# Fitting a nanobody to V-type sodium ATPase subunit G

How can one binder satisfy the backbone of an exposed strand, a hydrophobic patch and the charged side chains around them? That is the problem posed by this site on subunit G of the V-type sodium ATPase from Bacillota. All structures and binding outcomes here are computed predictions, and none has been measured.

Target sequence: MYKAAVIGRHDDILAYKAVGLTAYNIEEAEFKDIVKILEKQQYAVIFVTEEIYEQNSEAIDKYTDQVLPAFIAIPGMKGTTGIGMMNIRKCTERAIGADINITE

Starting nanobody: AVQLQASGGGFVQPGGSLRLSCAASGFTFNNDNSNWFRQAPGKEREFVSEISWDGEEIYYADSVKGRFTISRDNSKNTVYLQMNSLRAEDTATYYCAKLQRNPDDGIQRLYWGQGTQVTVSS

Structure prediction before any mutation:
């Protein structure tokens, strides 16, 4: 029903995979190539770690002519804690309007 | 490790046809989608087409819809791009790419093959 992904560096996205997001490693790939694939797969929300989001803000702007997908910045690994997991849940629930099962 | 080899490029006049092939080796998972991208000199790489592992989901860039057809033969681990009604703006290096789920961590990664040159010129 709802599809949500997370894009970032391997170490940054490992924790976010645990909340049921499909995780895409950005290392050795260009952001726009991955987003083009995800756009065609009808994702509603694409979470992007803050570093990658900032580096690719122009590319994200090029893809804002449609209602979906929505791009949402989220924290990376260096700031990831129990508070970080809480923020992921809140961001996901806001973006898709659904309560998700976040473990641990 | 996945290795991808694109072939079938060449020189063709406008209106002509070419068929590209992308052979995969080291591929051990059948849940990975396959993609074609292209890049002309001095331009950004652009998406061309995608086909799901089972062939049920197929996508095209608007610029190639109705002219290009993607297909796959899983018995040969090969994906094809049939390009008809070629135009000068189709001139580019064409790359096949494959999302592969890493079994150790379950994280998707995009892998690229070597490109094959397509030149459409009168």
């Amino acid at each position: 029903m709802y599809k949500a992904a997370v894009i970032g560096r391997h170490d940054d996205i490992l924790a976010y995979k645990a909340v049921g997001l499909t995780a895409y490693n950005i290392e050795e790939a260009e952001f726009k190539d991955i987003v083009k694939i995800l756009e065609k797969q009808q994702y509603a929300v694409i979470f992007v770690t803050e570093e990658i989001y900032e580096q690719n803000s122009e590319a994200i702007d090029k893809y804002t002519d449609q209602v979906l997908p929505a791009f949402i910045a989220i924290p990376g690994m260096k700031g990831t804690t129990g508070i970080g997991m809480m923020n992921i849940r809140k961001c996901t629930e806001r973006a898709i309007g659904a309560d998700i099962n976040i473990t641990e | 490790a996945v290795q991808l080899q694109a072939s079938g490029g060449g020189f063709v006049q406008p209106g002509g046809s070419l068929r590209l092939s992308c052979a995969a080796s080291g591929f051990t998972f059948n849940n990975d989608n396959s993609n074609w991208f292209r890049q002309a000199p001095g331009k950004e790489r652009e998406f061309v087409s995608e086909i799901s592992w089972d062939g049920e989901e197929i996508y095209y860039a608007d610029s190639v819809k109705g002219r290009f057809t993607i297909s796959r033969d899983n018995s040969k681990n090969t994906v094809y791009l049939q390009m008809n009604s070629l135009r000068a703006e189709d001139t580019a290096t064409y790359y096949c790419a494959k999302l592969q789920r890493n079994p150790d961590d379950g994280i998707q990664r995009l892998y690229w093959g070597q490109g094959t040159q397509v030149t459409v010129s009168s």

Numbering is sequential along each chain, not by an antibody scheme. In the starting model, the binder's framework and CDR2 meet the target helix bearing K32, D33, I37 and K40, while CDR3 runs along target A23 to N25 and reaches target H10. Each mutant is made from, and compared with, the best design so far, called the template.

## 1. Q108→L

Binder Q108, in CDR3, forms backbone hydrogen bonds with target A23 and N25 and rests against target Y24. With leucine here, predicted binding is essentially unchanged, and the template stays. These contacts all persist, and binder D105 gains one with target L14. Backbone pairing needs no side-chain amide, which may explain the tolerance.

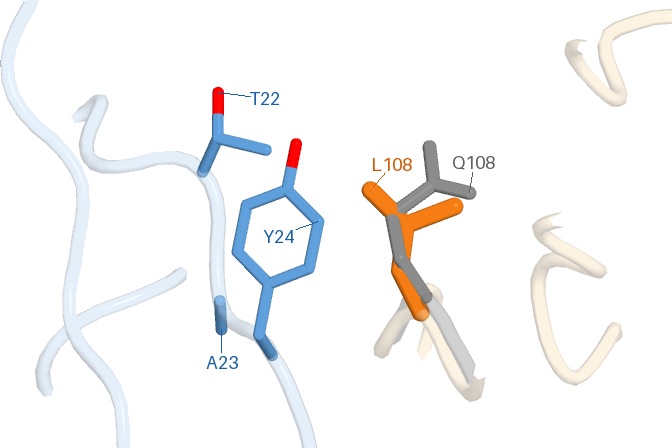
Q108→L beside target T22, A23 and Y24, with the old side chain gray, the new one orange and target residues blue. Each close-up shows one of several predicted models, with close polar atoms joined by dashes; some don't hold up in repeat predictions, and the text doesn't count them.

## 2. L110→I

Binder L110, also in CDR3, lies against target I37. Its isomer isoleucine is predicted to weaken binding greatly, and the mutant has no reliably modelled complex. Branching closer to the backbone may disturb the fit even though hydrophobicity is preserved.

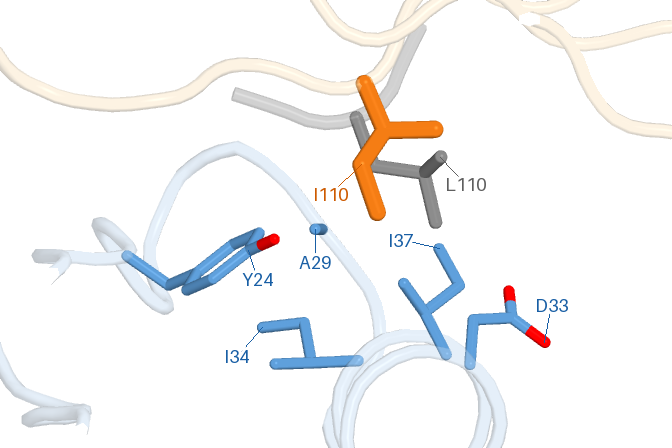
L110→I among target Y24, A29, D33, I34 and I37.

## 3. R101→P

Proline replaces binder R101, a CDR3 residue with no persistent target contact. The modelled interface improves, and this mutant becomes the template.

P101 has no lasting target partner either, and two contacts disappear: binder E50 with target Q41, and binder L110 with target I37. The contacts therefore do not explain the gain. Proline restricts backbone rotation, so it may hold the loop in a useful shape.

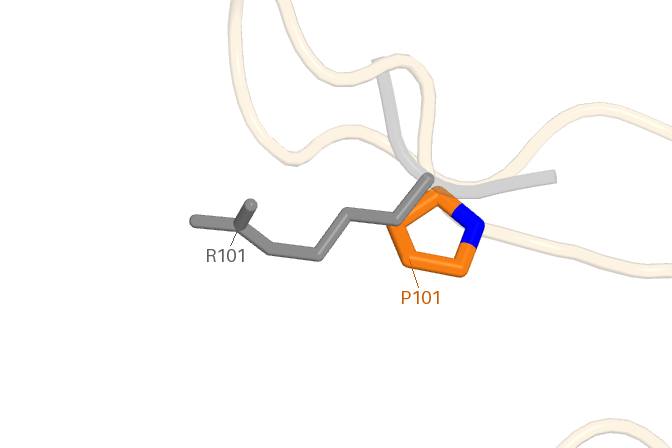
R101→P, with no target residue near enough to draw.

## 4. Q108→L

Leucine is now tried alongside P101. In this template, binder Q108 touches target T22, A23 and Y24 and keeps its backbone pairing. The calculation strongly disfavors the edit and cannot place the binder with confidence. Perhaps a loop stiffened by proline can no longer accommodate leucine. An edit tolerated in one background need not be tolerated in another.

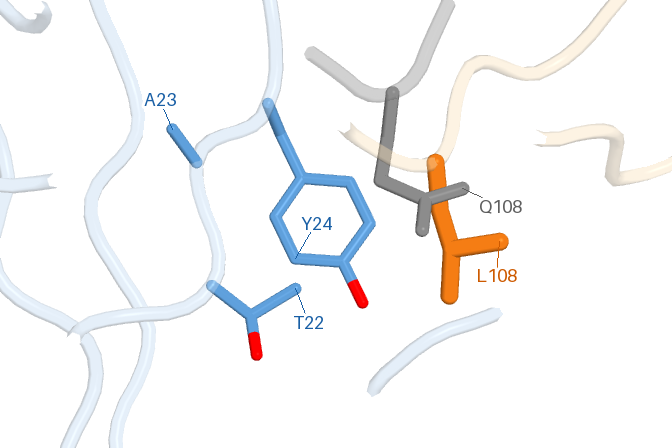
Q108→L laid onto the template's pose, beside target T22, A23 and Y24.

## 5. L110→F

Binder L110, which now contacts target I34, becomes phenylalanine. Predicted binding is sharply reduced, and no dependable arrangement emerges. Together with the isoleucine result, this suggests that the position needs leucine's shape, and that an aromatic ring may be too bulky.

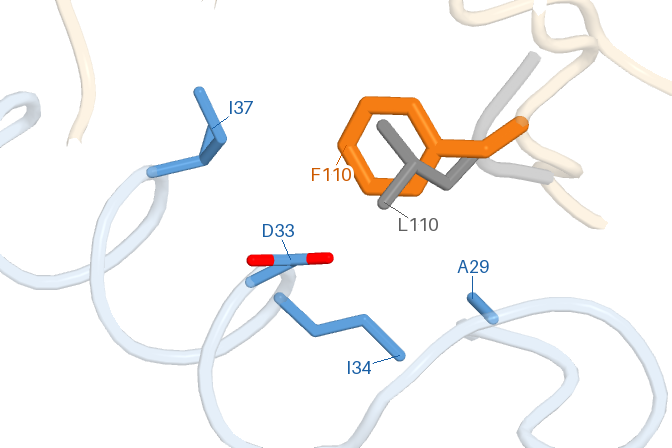
L110→F near target A29, D33, I34 and I37.

## 6. L99→T

Binder L99, early in CDR3, sits against target Y24 and I37. Threonine is predicted to weaken binding. It only grazes those residues, and binder Q108 loses its backbone bond to target N25. New contacts from binder E50 and Y59 to target Q41 do not compensate. The shorter, more polar side chain probably covers the hydrophobic patch poorly.

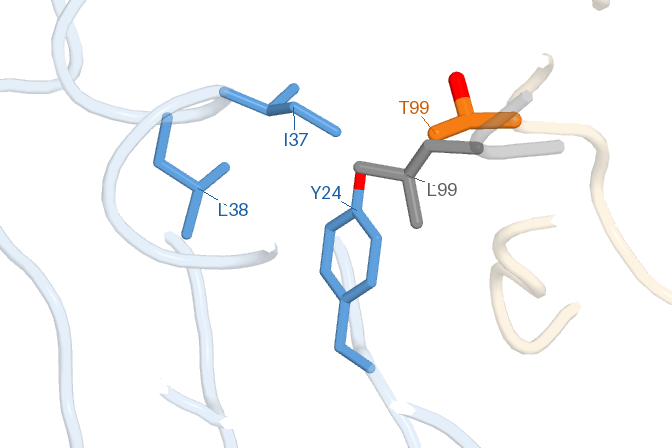
L99→T facing target Y24, I37 and L38.

## 7. D105→T

Binder D105, in CDR3, hydrogen-bonds to target H10. With threonine in its place, the modelled interface deteriorates severely, leaving the binder's position uncertain. A hydroxyl can form hydrogen bonds, but it may lack the reach or charge that suits a carboxylate to this histidine.

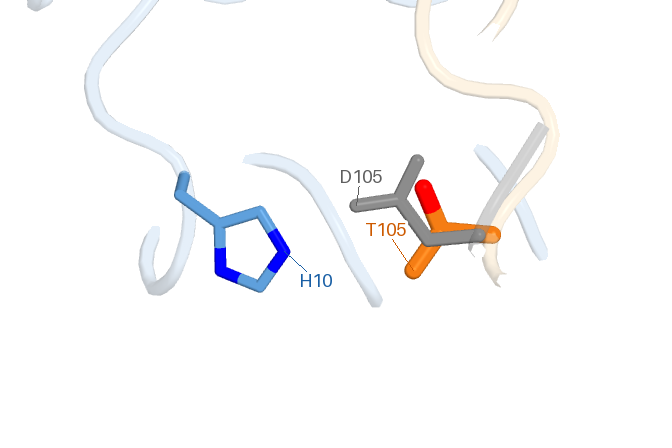
D105→T next to target H10.

## 8. D105→N

Asparagine keeps the outline of binder D105, the partner of target H10, but exchanges its carboxylate for a neutral amide. Predicted binding is greatly reduced. There is no trustworthy complex to inspect, but so large an effect from so similar a shape points to charge, or to the need for two acceptor oxygens.

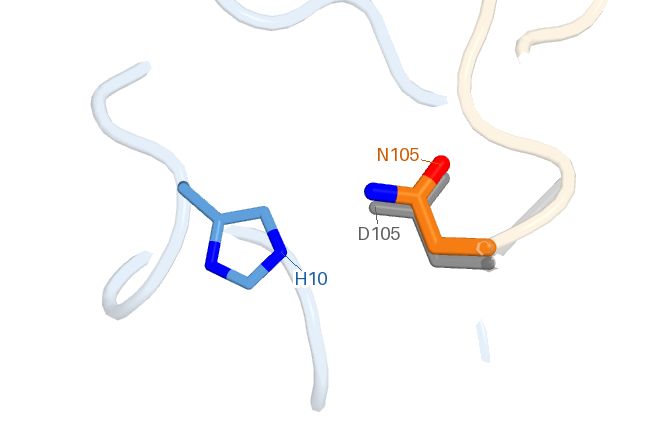
D105→N alongside target H10.

## 9. I107→F

Binder I107, in CDR3, nestles between target helix residues H10, I13 and K17 and target strand residues A23 and N25. Phenylalanine is heavily disfavored by the calculation, which finds no convincing binding geometry. The space between helix and strand may be too tight for a rigid ring.

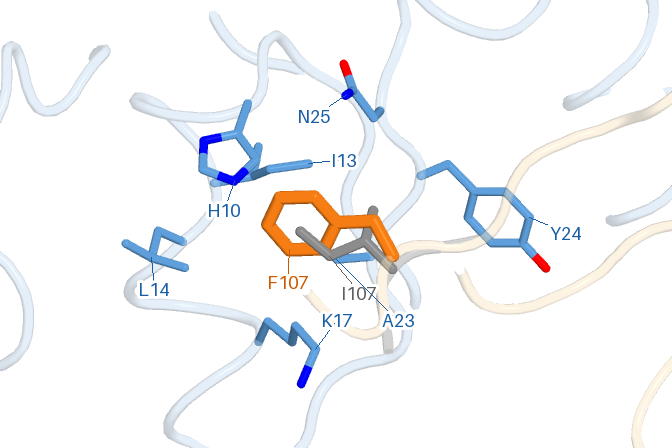
I107→F amid target H10, I13, L14, K17, A23, Y24 and N25.

## 10. D105→Y

Tyrosine puts a large phenol where binder D105 bonds to target H10. This edit is predicted to weaken binding drastically, and the mutant's contacts cannot be assigned reliably. Whatever packing a ring could offer apparently cannot replace the small acid.

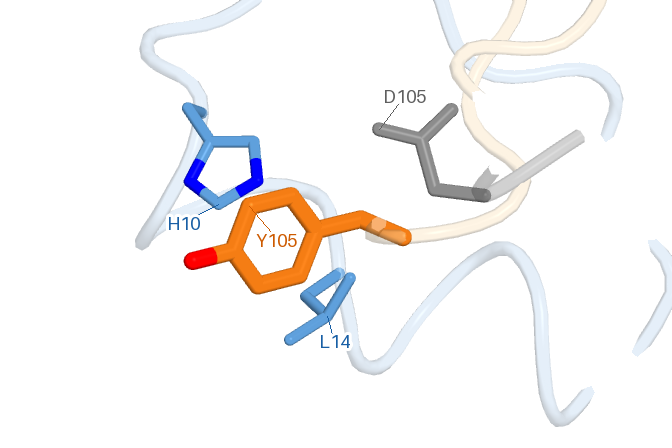
D105→Y near target H10 and L14.

## 11. L99→V

Valine shortens binder L99, which touches target Y24 and I37, while keeping it nonpolar. The modelled interface deteriorates markedly. V99 retains only target Y24, and binder Q108 again loses its backbone bond to target N25. Binder E50, R109 and L110 gain contacts with target Q41, E28 and I37, respectively. Since valine and threonine both fall short, lost reach seems a better explanation than polarity alone.

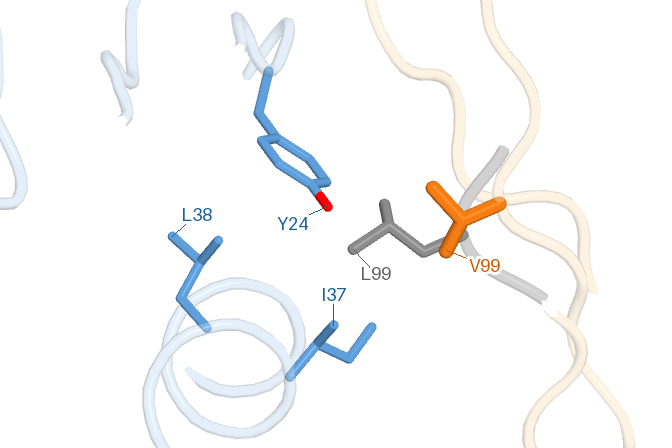
L99→V opposite target Y24, I37 and L38.

## 12. D105→K

Lysine lengthens binder D105 and reverses the charge presented to target H10. Predicted binding is much reduced, with no well-defined complex. An ammonium group cannot accept a hydrogen bond, and nearby target K17 might also repel it.

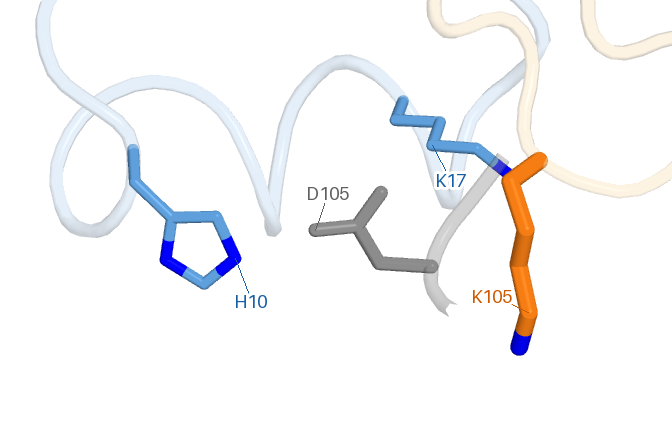
D105→K laid onto the template's pose, with target H10 and K17.

## 13. L99→Q

Glutamine offers length with a polar tip where binder L99 meets target Y24 and I37. The calculation disfavors it by a wide margin and gives no credible placement. Reach alone thus seems insufficient, probably because an amide is costly to bury against a hydrophobic surface.

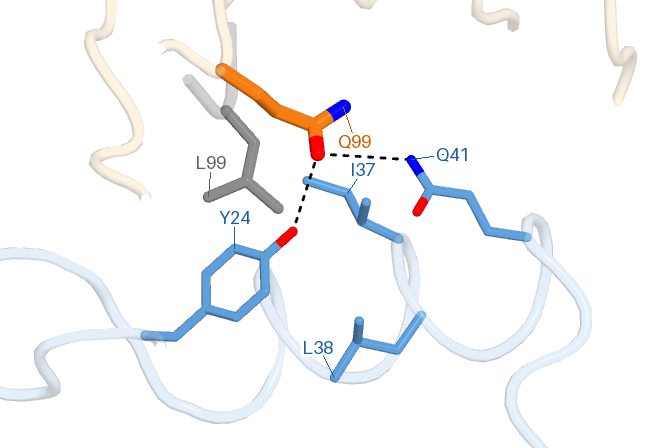
L99→Q with target Y24, I37, L38 and Q41.

## 14. D105→A

Alanine trims binder D105 to a methyl group, removing the atoms that bond to target H10. The edit is predicted to weaken binding severely, and the docking is unresolved. Alanine is unlikely to crowd anything, so loss of the carboxylate is the simplest explanation for all the results at this position.

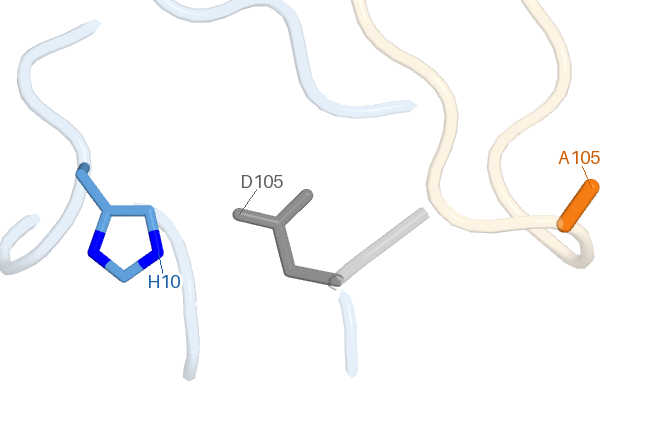
D105→A laid onto the template's pose, near target H10.

## 15. Q108→N

Asparagine shortens binder Q108 by one methylene, where it lies along target T22, A23 and Y24 and pairs with the strand's backbone. Predicted binding is improved, and the template now carries both P101 and N108.

N108 keeps the backbone bonds to target A23 and N25 and the contact with target Y24, and adds a hydrogen bond to the backbone of target A23. The shorter arm probably positions the amide for this bond. Elsewhere, binder E50 gains a salt bridge with target K40 and binder L99 reaches target L38, while binder I107 loses touch with target H10. These shifts may also contribute.

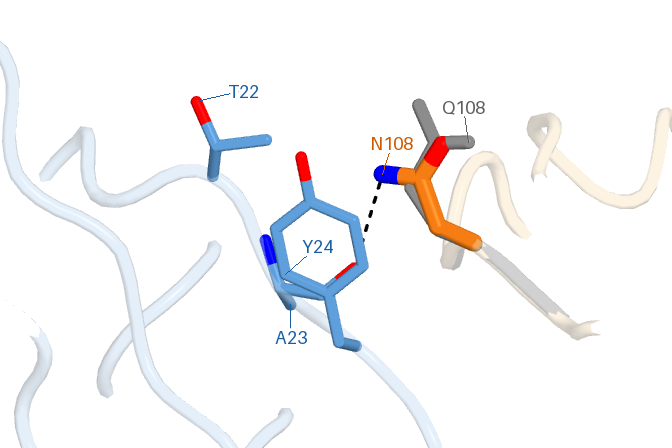
Q108→N along target T22, A23 and Y24.

## 16. D105→T

Threonine is tried in the N108 template, where binder D105 still bonds to target H10. The modelled interface deteriorates sharply, and no reliable pose remains. The added bond at the strand apparently does not make the aspartate dispensable.

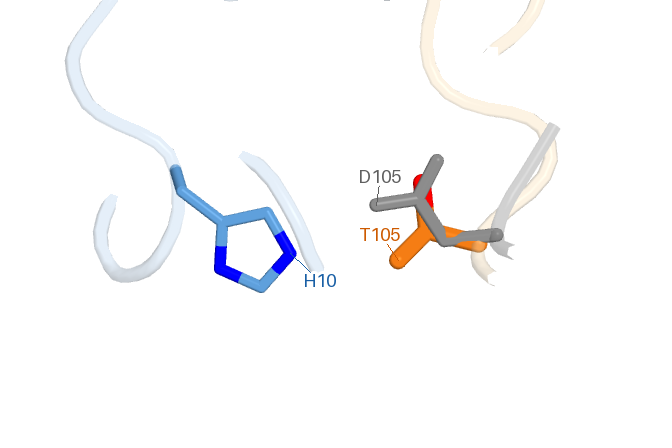
D105→T beside target H10.

## 17. L99→T

Binder L99 now spans target Y24, I37 and L38. With threonine here, predicted binding is greatly reduced. T99 holds only target Y24. Binder E50 trades its salt bridge with target K40 for a hydrogen bond to target Q41, which binder Y59 also touches, and binder L110 shifts from target I34 to I37. The penalty is larger than in mutant 6, possibly because this template has more packing to lose.

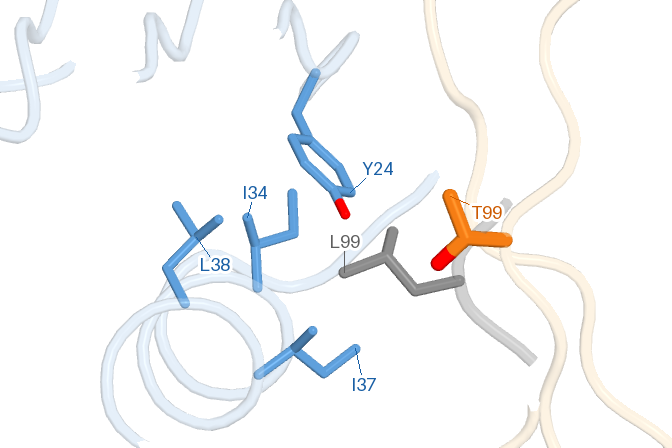
L99→T among target Y24, I34, I37 and L38.

## What this target wants from a binder

The best design is mutant 15, carrying R101→P and Q108→N. Its predicted binding is much improved over the start, although the modelled interface is only moderately confident.

Final sequence: AVQLQASGGGFVQPGGSLRLSCAASGFTFNNDNSNWFRQAPGKEREFVSEISWDGEEIYYADSVKGRFTISRDNSKNTVYLQMNSLRAEDTATYYCAKLQPNPDDGINRLYWGQGTQVTVSS

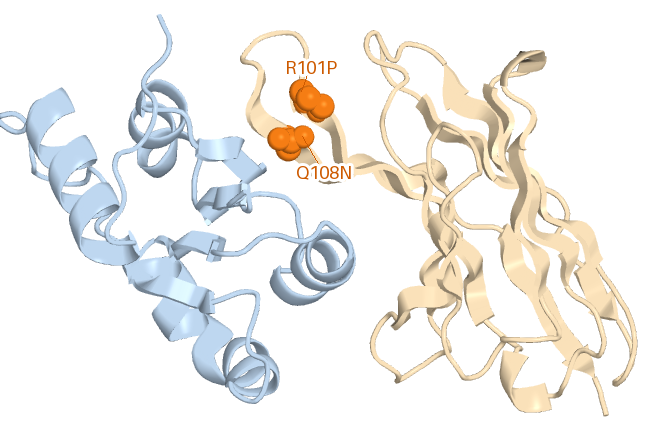
The whole final complex, with the target pale blue, the binder pale orange and the side chains from R101→P and Q108→N as orange spheres.

The predictions favor a CDR3 that pairs with the target strand and fits nonpolar side chains closely around it. Binder position 99 does best with leucine, long and hydrophobic enough to cover target Y24, I37 and L38. Isoleucine suits binder position 107, between helix and strand, and leucine suits 110, against target A29 and I34.

For polar contacts, the predictions favor aspartate at binder position 105, facing target H10, and asparagine at 108, bonding to the strand's backbone. Proline is favored at 101, perhaps through loop shape. Outside CDR3, binder F37, F47, Y59 and W112 line the target helix, and binder R45 and E50 form salt bridges with target D33 and K40, although no edit tests these positions.

The calculation disfavors every tested replacement of binder D105, shorter or polar residues at 99, phenylalanine at 107 or 110, isoleucine at 110, and leucine at 108 once P101 is present.